# Fitting a nanobody to an Oncorhynchus death domain

A tryptophan on a helix is the landmark of this site on a death domain-containing protein from Oncorhynchus. Charged and polar side chains accompany it, along with a nearby stretch carrying a tyrosine, an aspartate and two prolines.

The target sequence: MDSSMYLYDVPPVLMEKFCKIIDSGDDSLGWRGLAARIVPSWTEVRRAERLEAIGKSPTRELIWSWAQQNKTVGDLVKVLEDMAHGRLLVMS

The starting binder, a 113-residue nanobody: DVQLQASGGGSVQAGGSLRLSCVASQNIFSGAVLGWYRQVPGSQRERVALINDYHTGYAGSVEGRFTISRDNAKNSIYLQMNNLKPEDSAVYYCRARLIEEYWGQGTQVTVSS

Folding the sequences together gives this model.
Amino acid sequence: MDSSMYLYDVPPVLMEKFCKIIDSGDDSLGWRGLAARIVPSWTEVRRAERLEAIGKSPTRELIWSWAQQNKTVGDLVKVLEDMAHGRLLVMS
Amino acid sequence: DVQLQASGGGSVQAGGSLRLSCVASQNIFSGAVLGWYRQVPGSQRERVALINDYHTGYAGSVEGRFTISRDNAKNSIYLQMNNLKPEDSAVYYCRARLIEEYWGQGTQVTVSS
């Protein structure tokens, strides 16, 4: 996937695979870690929690909302790298 | 090979409405990102509205005025354009993205003040 590709253009089958990985991750490397970096408010976090409770993907909704700001695959990779780096600092 | 046929453009006064249609030659809509883009001469095509299996999304300049929808049985997507403004004048293209992307030929929308 090209890093300049807009997130809203990522093929849905690939986006679904990514979302399943993040939705199953622990808090810091899961959808809550993602939400902490890309959404501005606890209202959005509460909405994502409600989606999870009814079996829907919180990550899919968070990414779609963020994608409407013309965010790219490269933008997402930077966030994921920051999540991984934050995990390493906590564990040390 | 997938072909997209766009129609429904025309001339309308500001404040008016138009409905664009796009029909695909094959049943490709499941799993695709579908949408409408527009272009004025000398500029890049810009995103207007998108739809996939889960969501719709709009450019900020059209949100609240335009509505994208689809009819999978007819292999069609639509763009309902309300409260049209002169800056909405453009050639409108439908697009389907799977692994490859496919474009329609475009339909002209002209909004006069």

Numbering runs sequentially along each chain, not by an antibody scheme. All structures and binding outcomes here are computed estimates, and none has been measured.

At the start, the binder's CDR2 loop lies against target Y8, R60, E61 and the tryptophan, W64. Framework residue R47 hydrogen-bonds to target Q68 and N70, while CDR3 reaches target D9. Every change is made in the binder, and each mutant is built from and compared with the reference, the best design so far.

## CDR1 and CDR3 around target D9

The first mutant combines V33W and Y54P. V33 grazes target Y8, D9, V10 and P12, while Y54 hydrogen-bonds to target E16 and rests on R60. Does predicted binding drop? Yes, sharply. No reliable bound arrangement emerges. Tryptophan may crowd the interface or proline may distort CDR2, but the two effects cannot be separated.

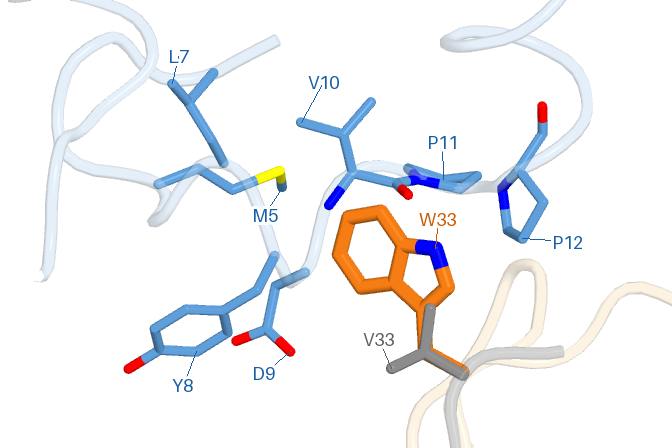
V33W is overlaid on the earlier design's pose near target Y8, D9, V10 and P12, with the old side chain gray, the new one orange and target residues blue. These views use one predicted model apiece and draw its polar contacts as dashes; the text goes by what most predictions agree on, which may be fewer bonds.

S30R and I99F replace two residues with no lasting target contact. Is the target expected to be held more firmly? No, about as firmly. Binder Y54 picks up target P12, but neither new side chain engages the target, which probably explains the tie.

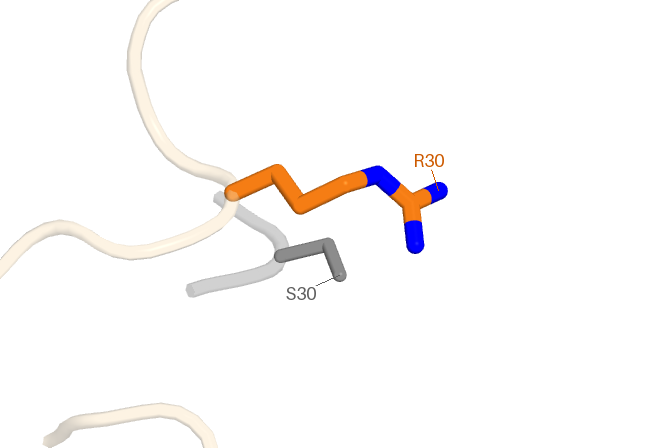
S30R is shown with no target residue close enough to draw.

R95Q replaces the CDR3 arginine that forms a salt bridge with target D9. Is that a predicted gain, a loss or neutral? A loss. The binder can no longer be placed with confidence. Glutamine is shorter and uncharged, so the charge pair likely helps anchor the complex.

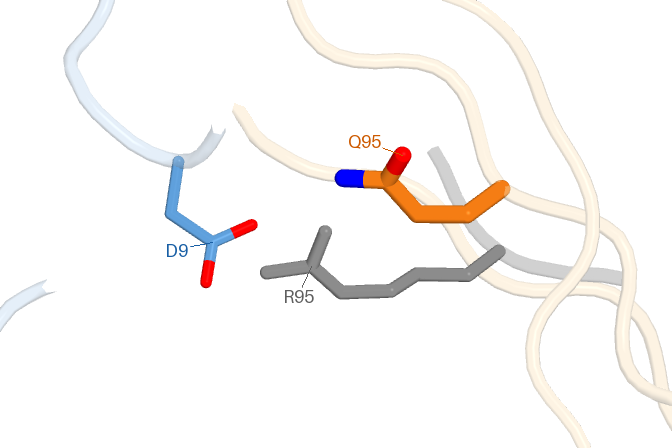
R95Q is shown beside target D9.

V33T puts a hydroxyl on the CDR1 side chain that skims target Y8, D9, V10 and P12. Is modelled binding worse than in the reference? No, it is better, and this mutant becomes the reference. T33 lies against target Y8 and hydrogen-bonds to its backbone. Threonine is nearly the same shape as valine, so it seems to add a polar link without needing more room.

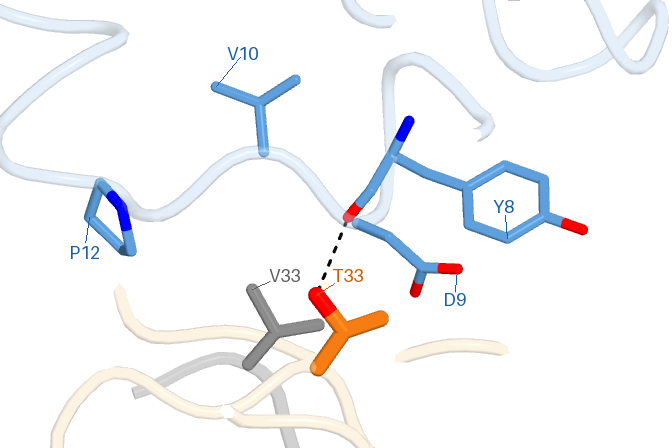
V33T is shown with target Y8, D9, V10 and P12.

T33I swaps that threonine, with its hold on target Y8, for a larger nonpolar residue. Does computed binding fall? Yes, it falls. I33 leans on target D9 and P12 instead, and this packing apparently cannot replace the backbone hydrogen bond.

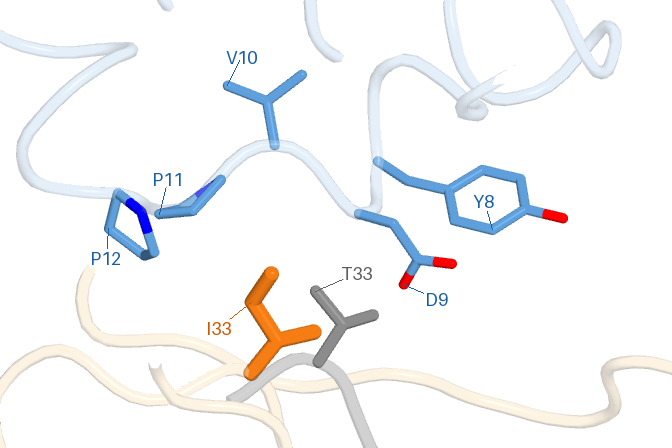
T33I is shown along target Y8 through P12.

## CDR2 near target W64 and Q68

Y58K changes a tyrosine that only brushes target Q68. Does the prediction show a firmer grip? No, a weaker one. K58 finds no steady partner on the target, and so faint an original contact does little to explain the loss.

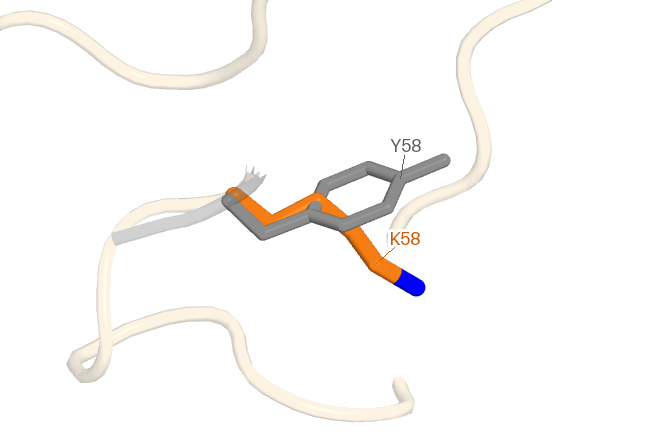
Y58K is shown with no target residue within drawing range.

G57M adds a flexible side chain where glycine just reaches target W64 and Q68. Should we expect a gain, a loss or neither? Neither, so glycine stays. M57 settles against target Y8, W64, A67 and Q68, while binder R47 loses its hydrogen bond to Q68. The two effects may cancel.

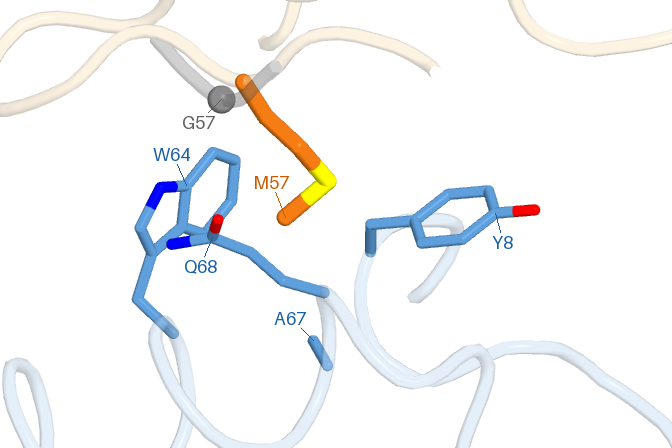
G57M is shown among target Y8, W64, A67 and Q68.

T33V and G57L together replace the threonine bonded to target Y8 and the glycine skimming target W64 and Q68. Is this mutant predicted to bind worse? Yes, far worse. V33 touches target D9, L57 meets target Y8, W64 and Q68, and binder R47 again loses its bond to Q68. Undoing the helpful V33T probably contributes, though leucine's own share is not isolated.

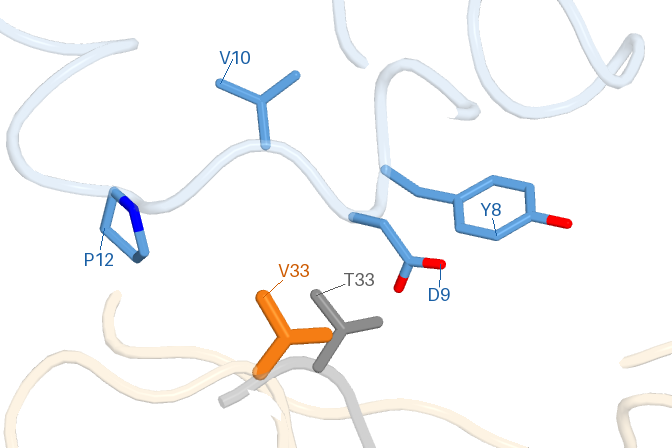
T33V is shown with target Y8, D9, V10 and P12.

## CDR2 and CDR3 between target P12 and R60

N52F and R97K change an asparagine resting on target W64 and an arginine that lies against target D9 in a salt bridge. Does predicted binding drop? No, it climbs, and both changes enter the reference.

F52 spans target P12, R60 and W64, while K97 sits against target P11. Binder D53 gains a salt bridge to target R60, although binder Y54 leaves R60 and H55 loses its hydrogen bond to target E61. An aromatic ring plausibly suits a surface of proline, arginine and tryptophan, but neither change can take the credit alone.

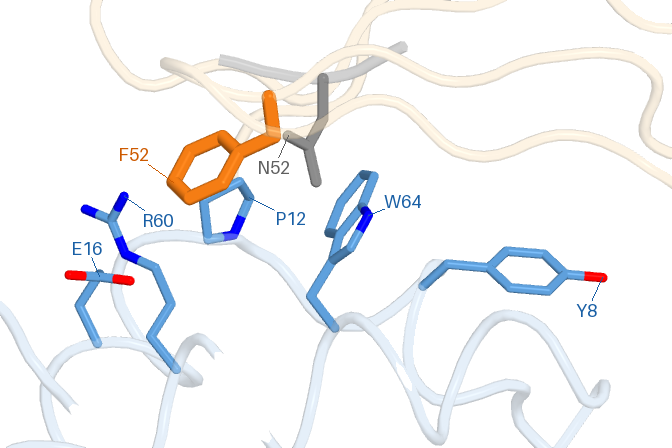
N52F is shown with target Y8, P12, E16, R60 and W64.

G57Y puts a ring on the glycine that lightly touches target W64 and Q68. Is the target bound more firmly in the model? No, less firmly. Y57 contacts target Y8 and Q68, and binder R47 loses its hydrogen bonds to Q68, including one to the backbone. A rigid ring may be harder to accommodate here than pliable methionine.

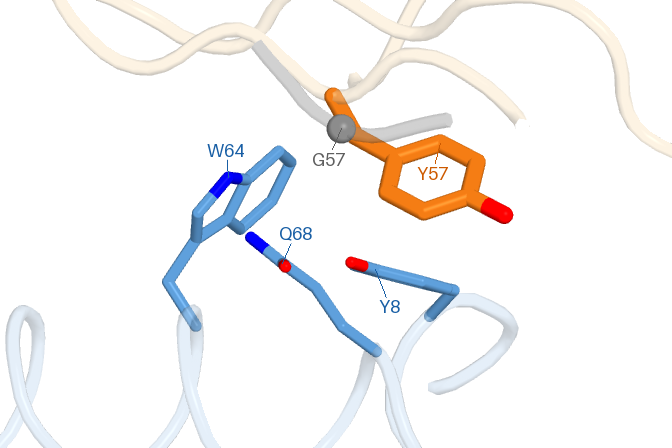
G57Y is shown with target Y8, W64 and Q68.

D53F replaces the aspartate that rests on target R60 and pairs with its charge. Is the computed result a gain, a loss or neutral? Neutral, and D53 stays. F53 covers target P12, M15 and R60, and binder Y54 and H55 hydrogen-bond to target E61. Meanwhile binder F52 trades target P12 for Y8, and R47 loses its bonds to target Q68. This looks like an even exchange.

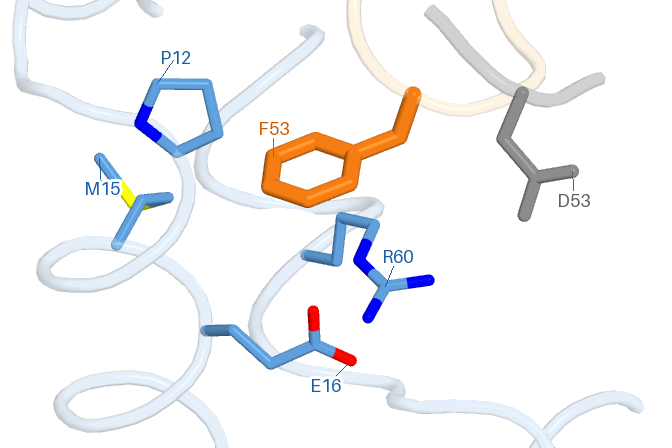
D53F is shown with target P12, M15, E16 and R60.

L50Y and D53G alter the leucine nestled against target Y8 and W64 and the aspartate paired with target R60. Is expected binding worse than in the reference? Yes, much worse. The prediction settles on no trustworthy placement. Tyrosine may be too large for that spot, and glycine removes a salt bridge and may loosen the loop. Either or both could be responsible.

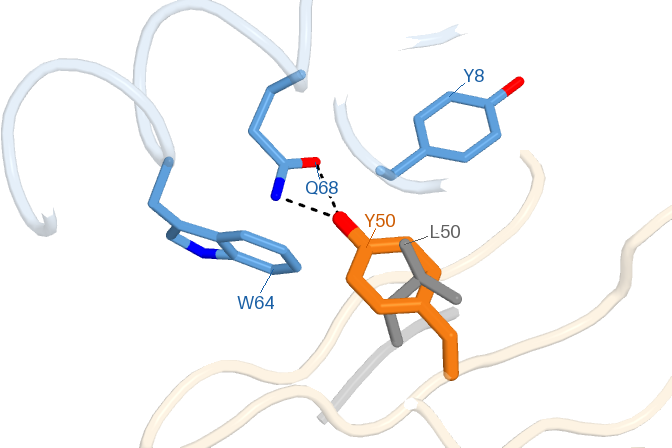
L50Y is shown with target Y8, W64 and Q68.

## CDR3 along target D9 to V13

K97N puts a shorter, neutral side chain where lysine leans on target P11. Does modelled binding decline? No, it rises, making this mutant the reference. N97 hydrogen-bonds to the backbone of target D9 and touches P12. Binder L98 now meets target V13, though R47 gives up its bond to the backbone of target Q68. As at binder position 33, a compact polar group seems well suited to the target's exposed backbone.

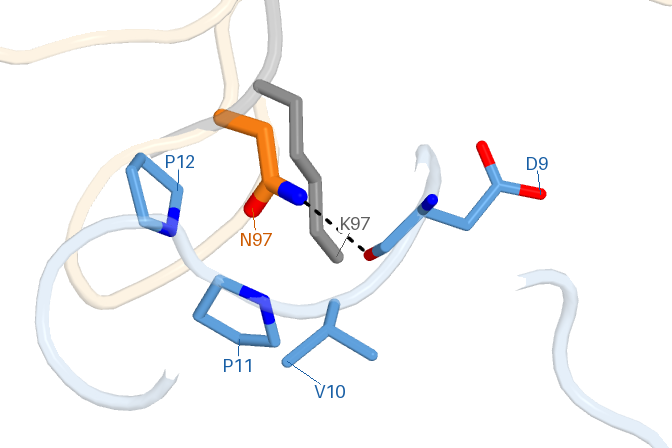
K97N is shown with target D9, V10, P11 and P12.

G57W and N97F replace the glycine grazing target W64 and Q68 and the asparagine engaging target D9 and P12. Is the predicted hold firmer? No, it is weaker. W57 lies on target Y8 and hydrogen-bonds to N70, while F97 covers target P11 and P12.

Binder R47 swaps its bonds to target Q68 and N70 for a salt bridge with D9, and binder Y37 loses its hydrogen bond to D9. Binder Y54 gains contact with target E61, and the T56 backbone bonds to target Q68. With so much rearranged, this mutant alone cannot say which change costs more.

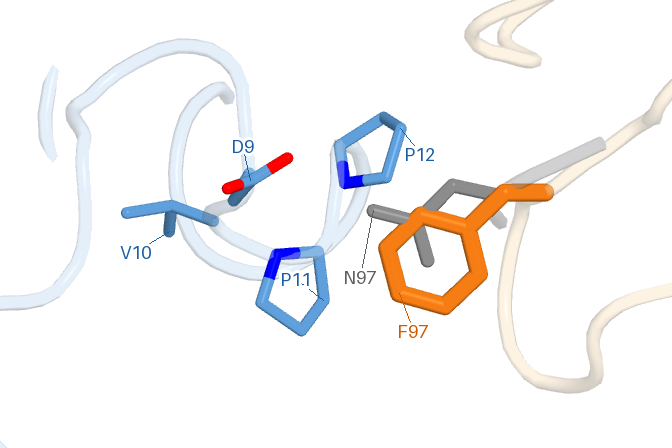
N97F, one of the paired changes, is shown with target D9 through P12.

N97F alone replaces the same asparagine, which bonds to the backbone of target D9 and touches P12. Is that a modelled gain, a loss or neutral? A loss. F97 again rests on target P11 and P12, with no shifts elsewhere, pointing to the missing hydrogen bond as the likely cost.

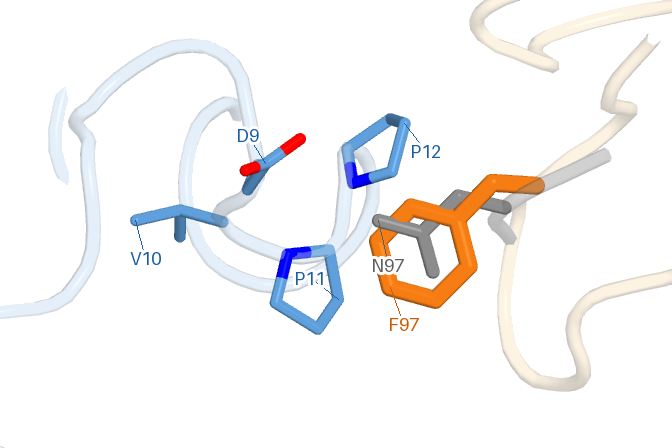
N97F alone is shown with target D9 through P12.

N97W offers a larger ring in place of that asparagine beside target D9 and P12. Is it computed to bind worse than the reference? Yes, worse. W97 spreads over target D9, V10, P11 and P12 but makes no backbone hydrogen bond. Broader contact appears to be a poor substitute.

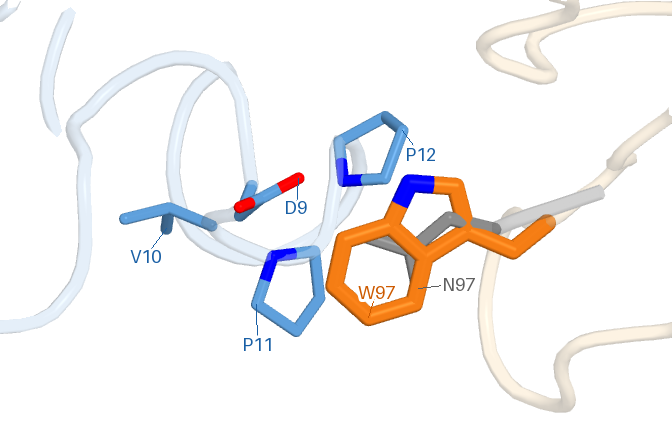
N97W is shown with target D9, V10, P11 and P12.

I99Y changes an isoleucine in glancing contact with target P11 and V13. Does predicted binding drop? No, it holds steady, and the reference is kept. Y99 rests on target V13. Together with the earlier tie involving I99F, this suggests a tolerant position at the rim.

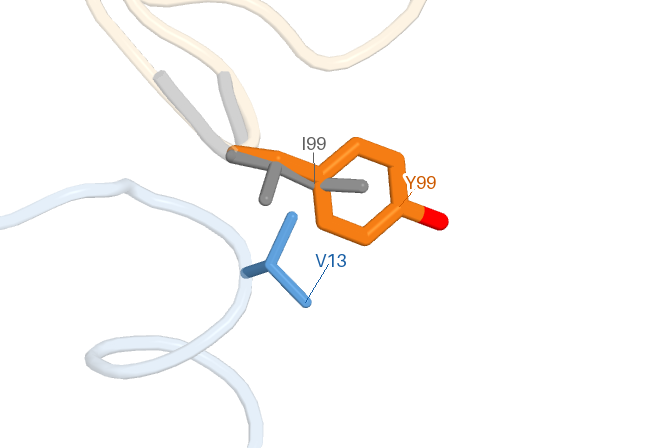
I99Y is shown beside target V13.

## What this target wants

The best design overall carries V33T, N52F and R97N, the last reached by way of lysine. It is predicted to bind far better than the start, with a confidently modelled interface.

Its sequence: DVQLQASGGGSVQAGGSLRLSCVASQNIFSGATLGWYRQVPGSQRERVALIFDYHTGYAGSVEGRFTISRDNAKNSIYLQMNNLKPEDSAVYYCRANLIEEYWGQGTQVTVSS

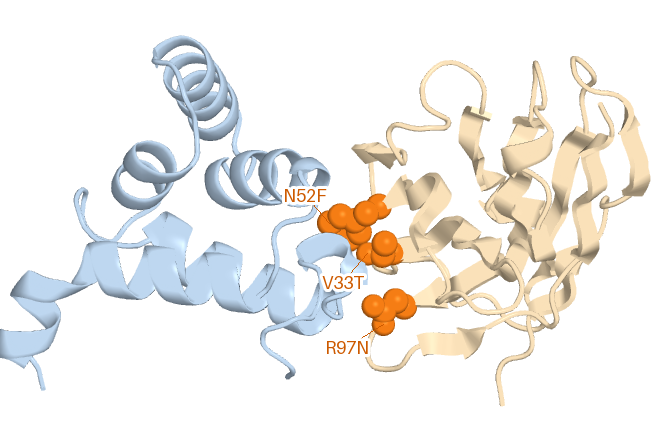
The final complex is shown with the target pale blue, the binder pale orange and the side chains that differ from the start as orange spheres.

Along target Y8 and D9, the predictions favor small polar side chains that reach the backbone: threonine at binder position 33 and asparagine at 97. They also favor a positive charge at 95 facing target D9. Framework residues complete the polar network, with Y37 bonding to target D9 and R47 to target Q68 and N70.

Around target W64 and R60, the favored design relies on packing by binder L50, F52 and H55, plus a backbone hydrogen bond from T56 to W64, although F52 is never tested alone. Binder position 53 accepts either aspartate or phenylalanine, and 30 and 99 appear forgiving.

The predictions argue against nonpolar replacements at 33, aromatic rings at 97, glutamine at 95 and lysine at 58, as well as the pairs V33W with Y54P and L50Y with D53G. At 57 they favor keeping glycine, since methionine only ties and every mutant with leucine or an aromatic ring there fares worse.